Biochemist: A tryptophan sits on a helix of our target, a tail assembly chaperone from an Aeromonas phage, and a nanobody lies against it. These are the chains, each numbered sequentially.

Target: MNNIDWSQKITPSMRAAEIAKSVRALRDSKLSESGWLVERHRDELEHLTSTALSAEQYVELQAYRQQLRDWPEQPGWPNIEMPSPPDWLALLLK

Starting nanobody: QVQLVESGGGLVQAGGSLRLSCAASGSTSNILARGWYRQAPGKQRELVAAIFLSGNIEYADSVKGRFTLSRDNAKNTVYLQMNSLKPEDTAVYYCNVRGRNDYWGQGTQVTVSS

Structural biologist: The structures and binding effects here are all computed, with none measured in a laboratory. That tryptophan is the target's W36, touched by the nanobody's N30, L32 and R100. The nanobody's CDR2 hydrogen-bonds to the backbone of target A52, in a loop, while its D102 in CDR3 forms a salt bridge with target R40.

Biochemist: What does the nanobody mutation R100F do?

Structural biologist: It comes out far behind in the prediction. The arginine lies against target W36, and although phenylalanine could in principle stack there, no reliable binding pose emerges.

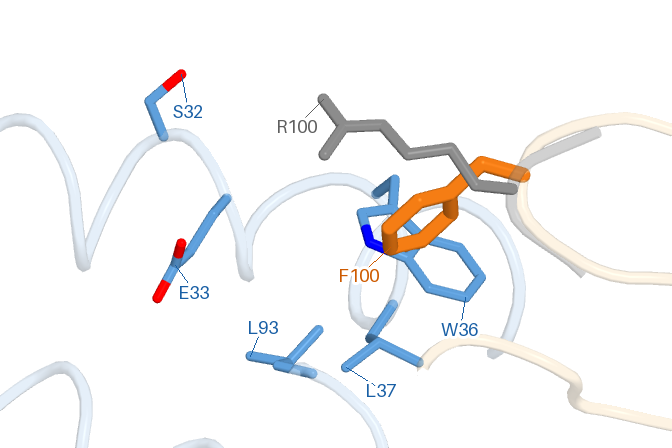
R100F overlaid on the earlier pose near target E33 and W36, with the old side chain gray, the new one orange and target residues blue. Only one of the repeated predictions is pictured each time, with dashes for its possible hydrogen bonds; some don't hold up in repeat predictions, and the text doesn't count them.

Biochemist: And L53F, in CDR2?

Structural biologist: That comes out ahead in the prediction and becomes the current lead. Phenylalanine keeps leucine's backbone hydrogen bond to target A52 and its packing against target L53, W88 and L92, and also reaches Q57. The broader ring probably covers this hydrophobic patch better.

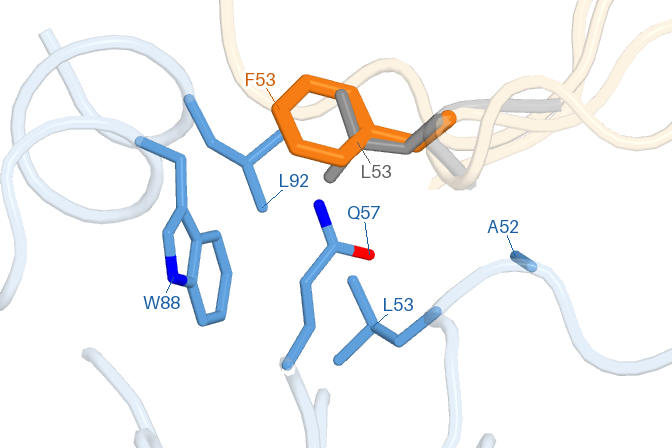
L53F with target L53, Q57, W88 and L92.

Biochemist: What about G99Y, in CDR3?

Structural biologist: The prediction puts it behind. Glycine's backbone hydrogen-bonds to target R40, whereas tyrosine makes no lasting contact and the nanobody sits differently. There may be no room for a ring.

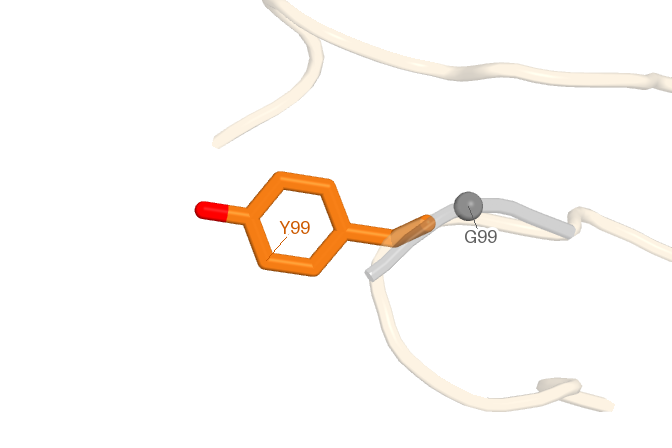
G99Y, with the old binder overlaid on the new pose and no target residue near enough to draw.

Biochemist: Next door, R98Y?

Structural biologist: This step lands far behind in the prediction. The arginine only grazes target R40, yet with tyrosine no trustworthy pose is found. So faint a contact doesn't explain the drop.

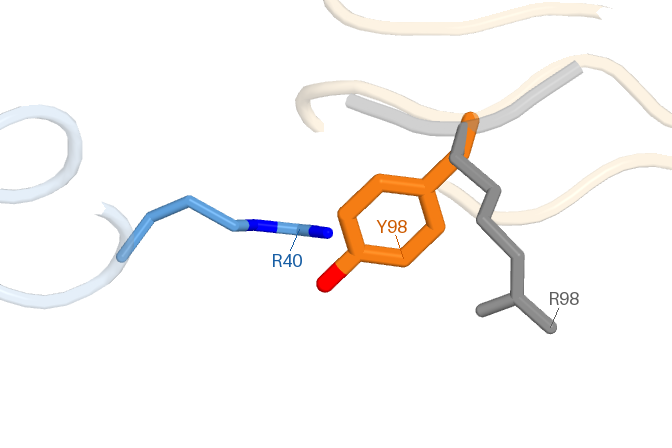
R98Y overlaid on the earlier pose beside target R40.

Biochemist: How does L32Y fare in CDR1?

Structural biologist: Far behind the current lead in the prediction, without a dependable pose. Leucine nestles among target W36, L37, R40, A52 and L92, a space probably too snug for tyrosine.

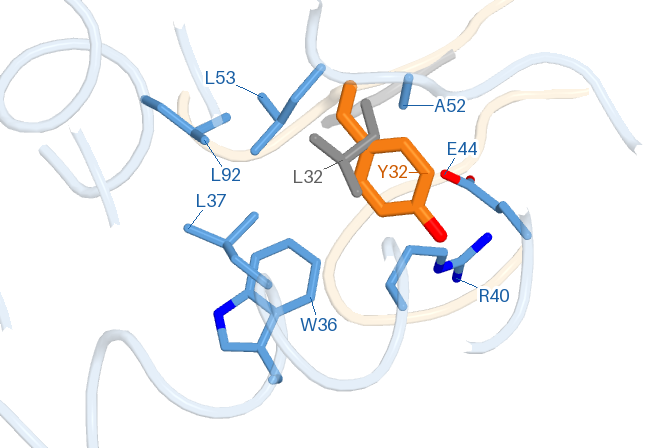
L32Y overlaid on the earlier pose among target W36, L37, R40 and A52.

Biochemist: And R100P?

Structural biologist: It too comes out far behind in the prediction, and the pose is uncertain. Proline lacks the long chain that rests on target W36, and may also constrain the loop.

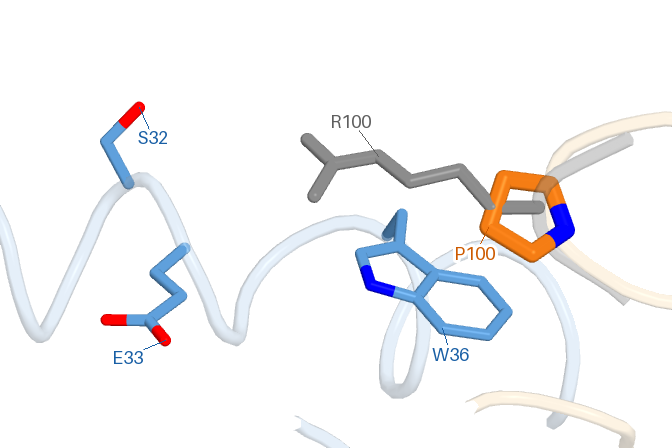
R100P overlaid on the earlier pose near target S32, E33 and W36.

Biochemist: What happens with F52L, in CDR2?

Structural biologist: The prediction places it ahead, so the current lead is now L53F+F52L. Phenylalanine touches target S50 and A52, leucine only A52. A smaller side chain may settle more easily against this loop, though the contacts alone don't explain the gain.

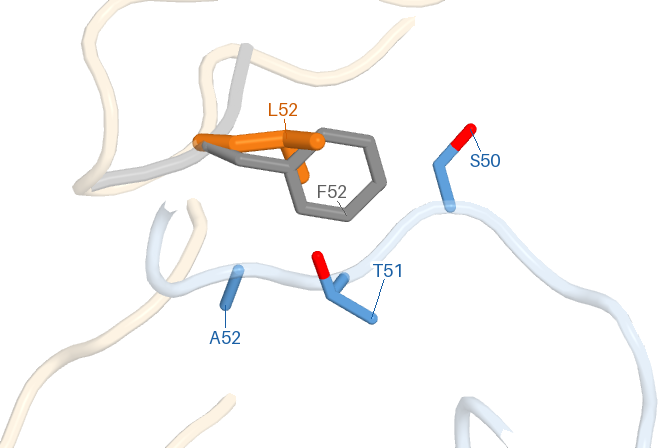
F52L beside target S50, T51 and A52.

Biochemist: And R100H?

Structural biologist: Behind in the prediction. Histidine still lies on target W36, and nanobody L32 gains contact with target L92, but nanobody E58 loses its hydrogen bond to target S50. A short, mostly neutral ring seems a poor substitute for arginine.

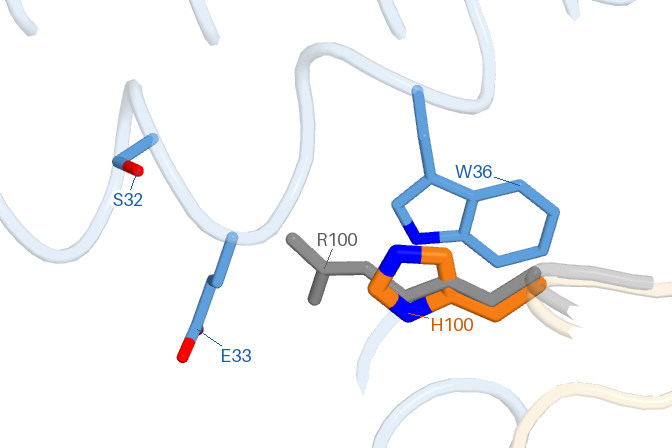
R100H near target S32, E33 and W36.

Biochemist: What does F53Y change?

Structural biologist: It comes out about level in the prediction, so phenylalanine stays. Tyrosine keeps the bond to target A52 and the hydrophobic packing, drops Q57 and adds a hydrogen bond to the backbone of W88. That bond may merely repay the cost of taking a hydroxyl out of water.

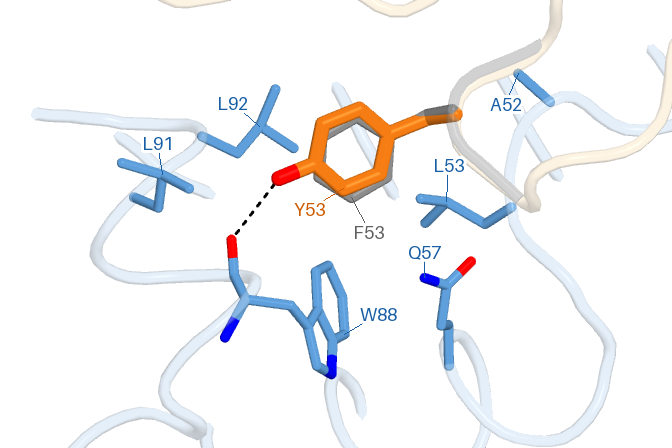
F53Y with target L53, W88 and L92.

Biochemist: How about G99E?

Structural biologist: That falls behind in the prediction. The backbone bond to target R40 survives, but glutamate forms no salt bridge with it. Perhaps this position needs glycine's small size or flexibility.

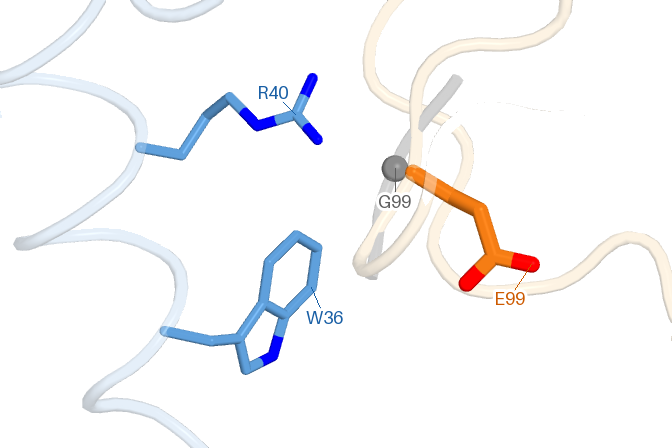
G99E beside target W36 and R40.

Biochemist: And F53M?

Structural biologist: Methionine comes out behind in the prediction. It holds the bond to target A52 and the hydrophobic contacts but misses Q57. Nanobody L32 gains target L92, while nanobody S54 loses target L53. A flexible chain probably covers the patch less well than a flat ring.

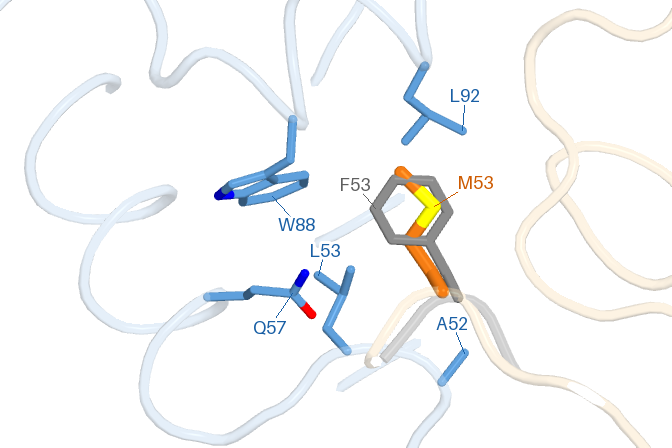
F53M with target L53, Q57, W88 and L92.

Biochemist: What about S29L, in CDR1?

Structural biologist: In the prediction it ends up behind. Serine hydrogen-bonds to the backbone of K94, the target's last residue, whereas leucine just rests against it. That exposed end apparently suits a small polar partner.

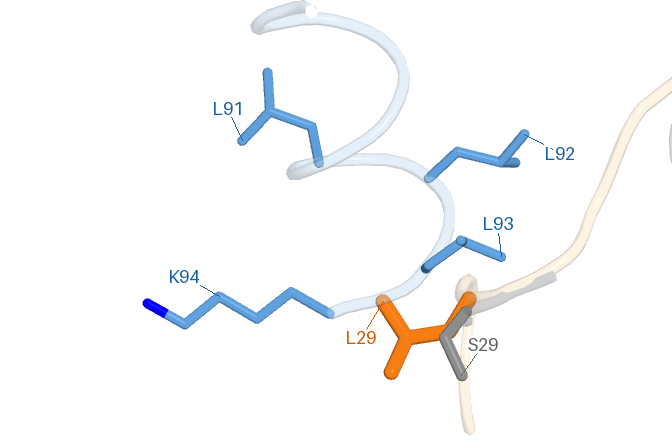
S29L near target L92, L93 and K94.

Biochemist: And F53L, restoring the original residue?

Structural biologist: It comes out behind in the prediction. Leucine still meets target L53, W88 and L92, but loses Q57 and the backbone bond to A52. Nanobody L32 and S54 also lose target L53, although L32 gains L92. The ring may help seat its neighbors.

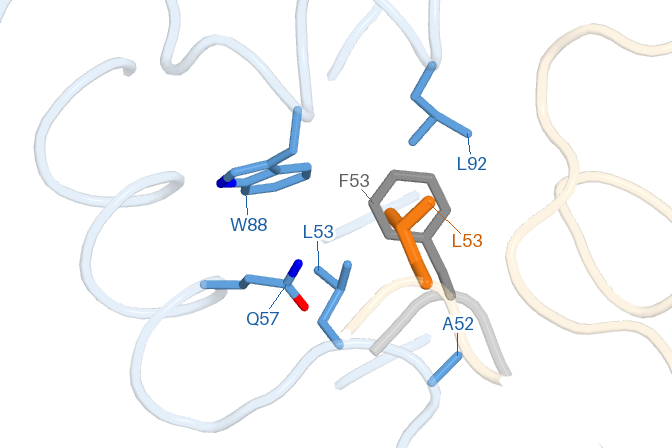
F53L with target A52, L53, Q57 and W88.

Biochemist: What does R98Y do on the current lead?

Structural biologist: Here it comes out ahead in the prediction and is carried forward. Arginine puts a positive charge near target R40. Tyrosine removes that likely repulsion, packs against R40 and E44, and hydrogen-bonds to E44. The same mutation fell far behind before F52L was present, so its benefit may depend on context, and the contacts don't explain the reversal.

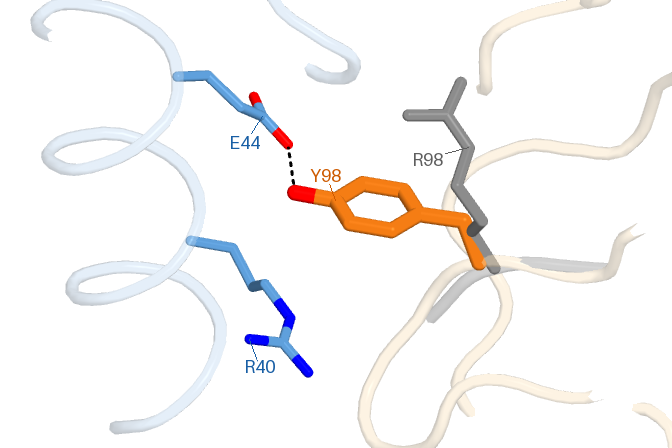
R98Y with target R40 and E44.

Biochemist: Next, L32E?

Structural biologist: The prediction leaves it far behind, with no credible pose. Leucine now touches target W36, L37, R40, A52 and L53. Burying a charge in that largely nonpolar space is probably costly, even with R40 nearby.

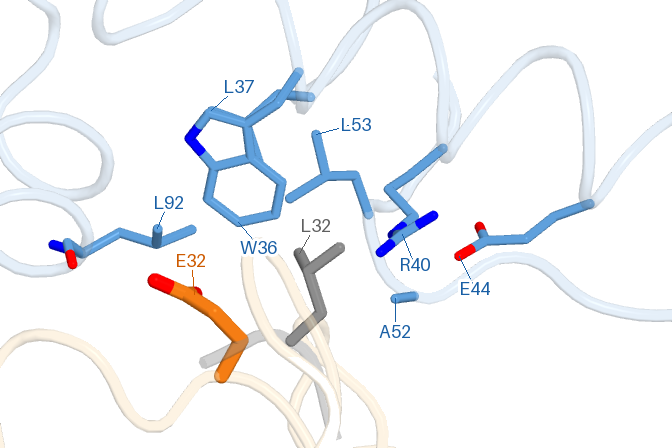
L32E overlaid on the earlier pose among target W36, L37, R40 and L53.

Biochemist: And G99Y, now beside Y98?

Structural biologist: It comes out far behind in the prediction. Glycine bonds to target R40 through its backbone, but tyrosine yields no reliable pose, again suggesting a lack of room.

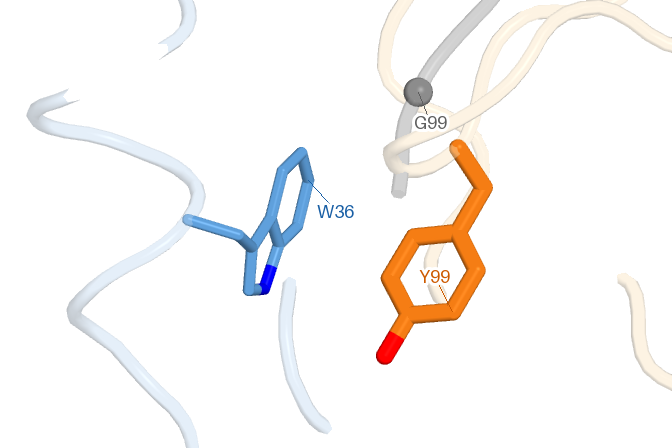
G99Y overlaid on the earlier pose near target W36.

Biochemist: What about S54T, in CDR2?

Structural biologist: That finishes behind in the prediction. Serine makes a backbone bond to target A52 and touches target L53 and S54, while threonine holds no stable contact. Nanobody L52 and F53 also lose their hold on A52, and L32 loses target L53. The extra methyl group may disturb the close fit of the two loops.

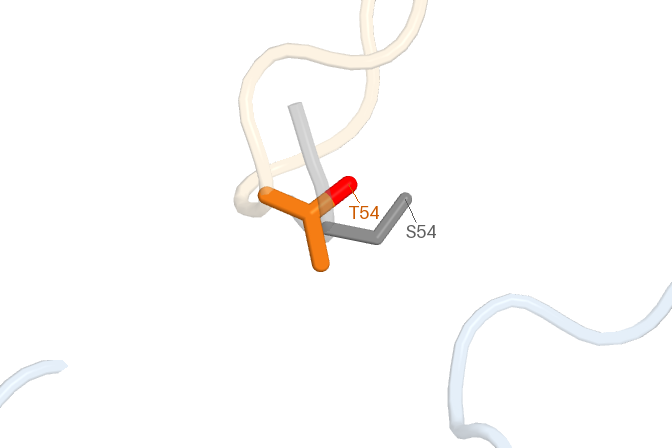
S54T, with the old binder overlaid on the new pose and no target residue near enough to draw.

Biochemist: And R100K?

Structural biologist: The two are about even in the prediction, and arginine stays. Both lie against target W36 and bond to R40 through the backbone. Given the other substitutions here, a long, flexible, positive side chain seems to be what counts.

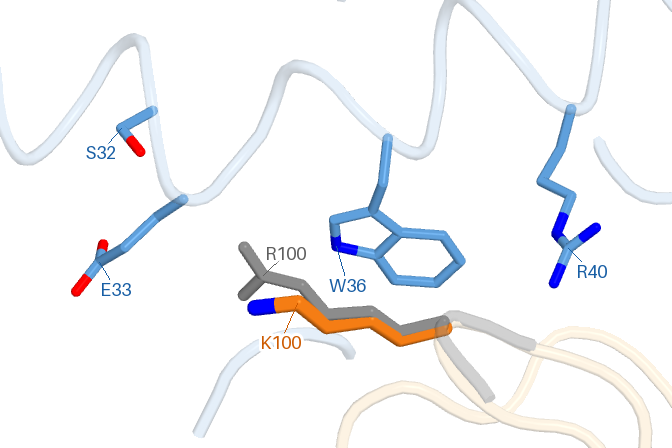
R100K with target E33, W36 and R40.

Biochemist: How does F53L fare with Y98 present?

Structural biologist: It comes out behind in the prediction again. This time both residues bond to target A52 and touch the same hydrophobic patch, and neither reaches Q57, though nanobody L32 loses target L53. Phenylalanine's advantage therefore probably lies in its shape more than in any single contact.

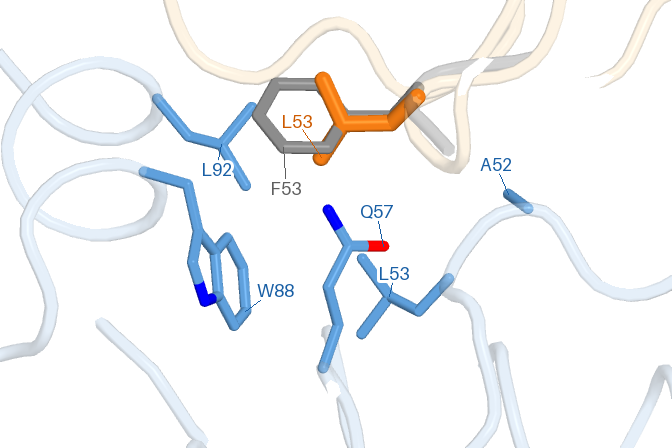
F53L with target A52, L53, W88 and L92.

Biochemist: Which design is best overall?

Structural biologist: F52L+L53F+R98Y, which comes out far ahead of the start in the prediction, with a confidently modelled interface.

Its sequence: QVQLVESGGGLVQAGGSLRLSCAASGSTSNILARGWYRQAPGKQRELVAAILFSGNIEYADSVKGRFTLSRDNAKNTVYLQMNSLKPEDTAVYYCNVYGRNDYWGQGTQVTVSS

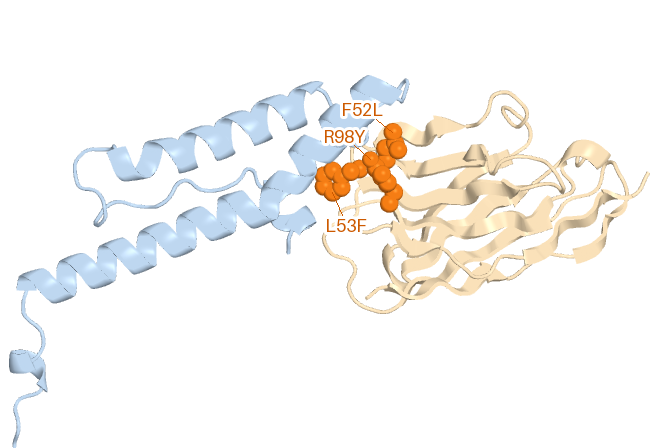
The final complex, with the target pale blue, the binder pale orange and the side chains that differ from the start as orange spheres.

Biochemist: So what does this target want from a binder?

Structural biologist: Around the target's W36 and R40, the predictions favor a compact, nonpolar leucine at nanobody position 32, glycine at 99, and arginine or lysine at 100. Tyrosine at 98 suits target R40 and E44, though it helps only in the design with L52.

In CDR2 they favor leucine over phenylalanine at 52, an aromatic ring at 53 against target L53, W88 and L92, and serine at 54, with the backbones of 53 and 54 bonding to target A52. Nanobody S29 supplies a hydrogen bond to the target's tail. So does N30, and E58 bonds to target S50, but neither is varied here.

The predictions argue against bulk or negative charge at 32 and 99, rings at 100, leucine or methionine at 53, threonine at 54 and leucine at 29.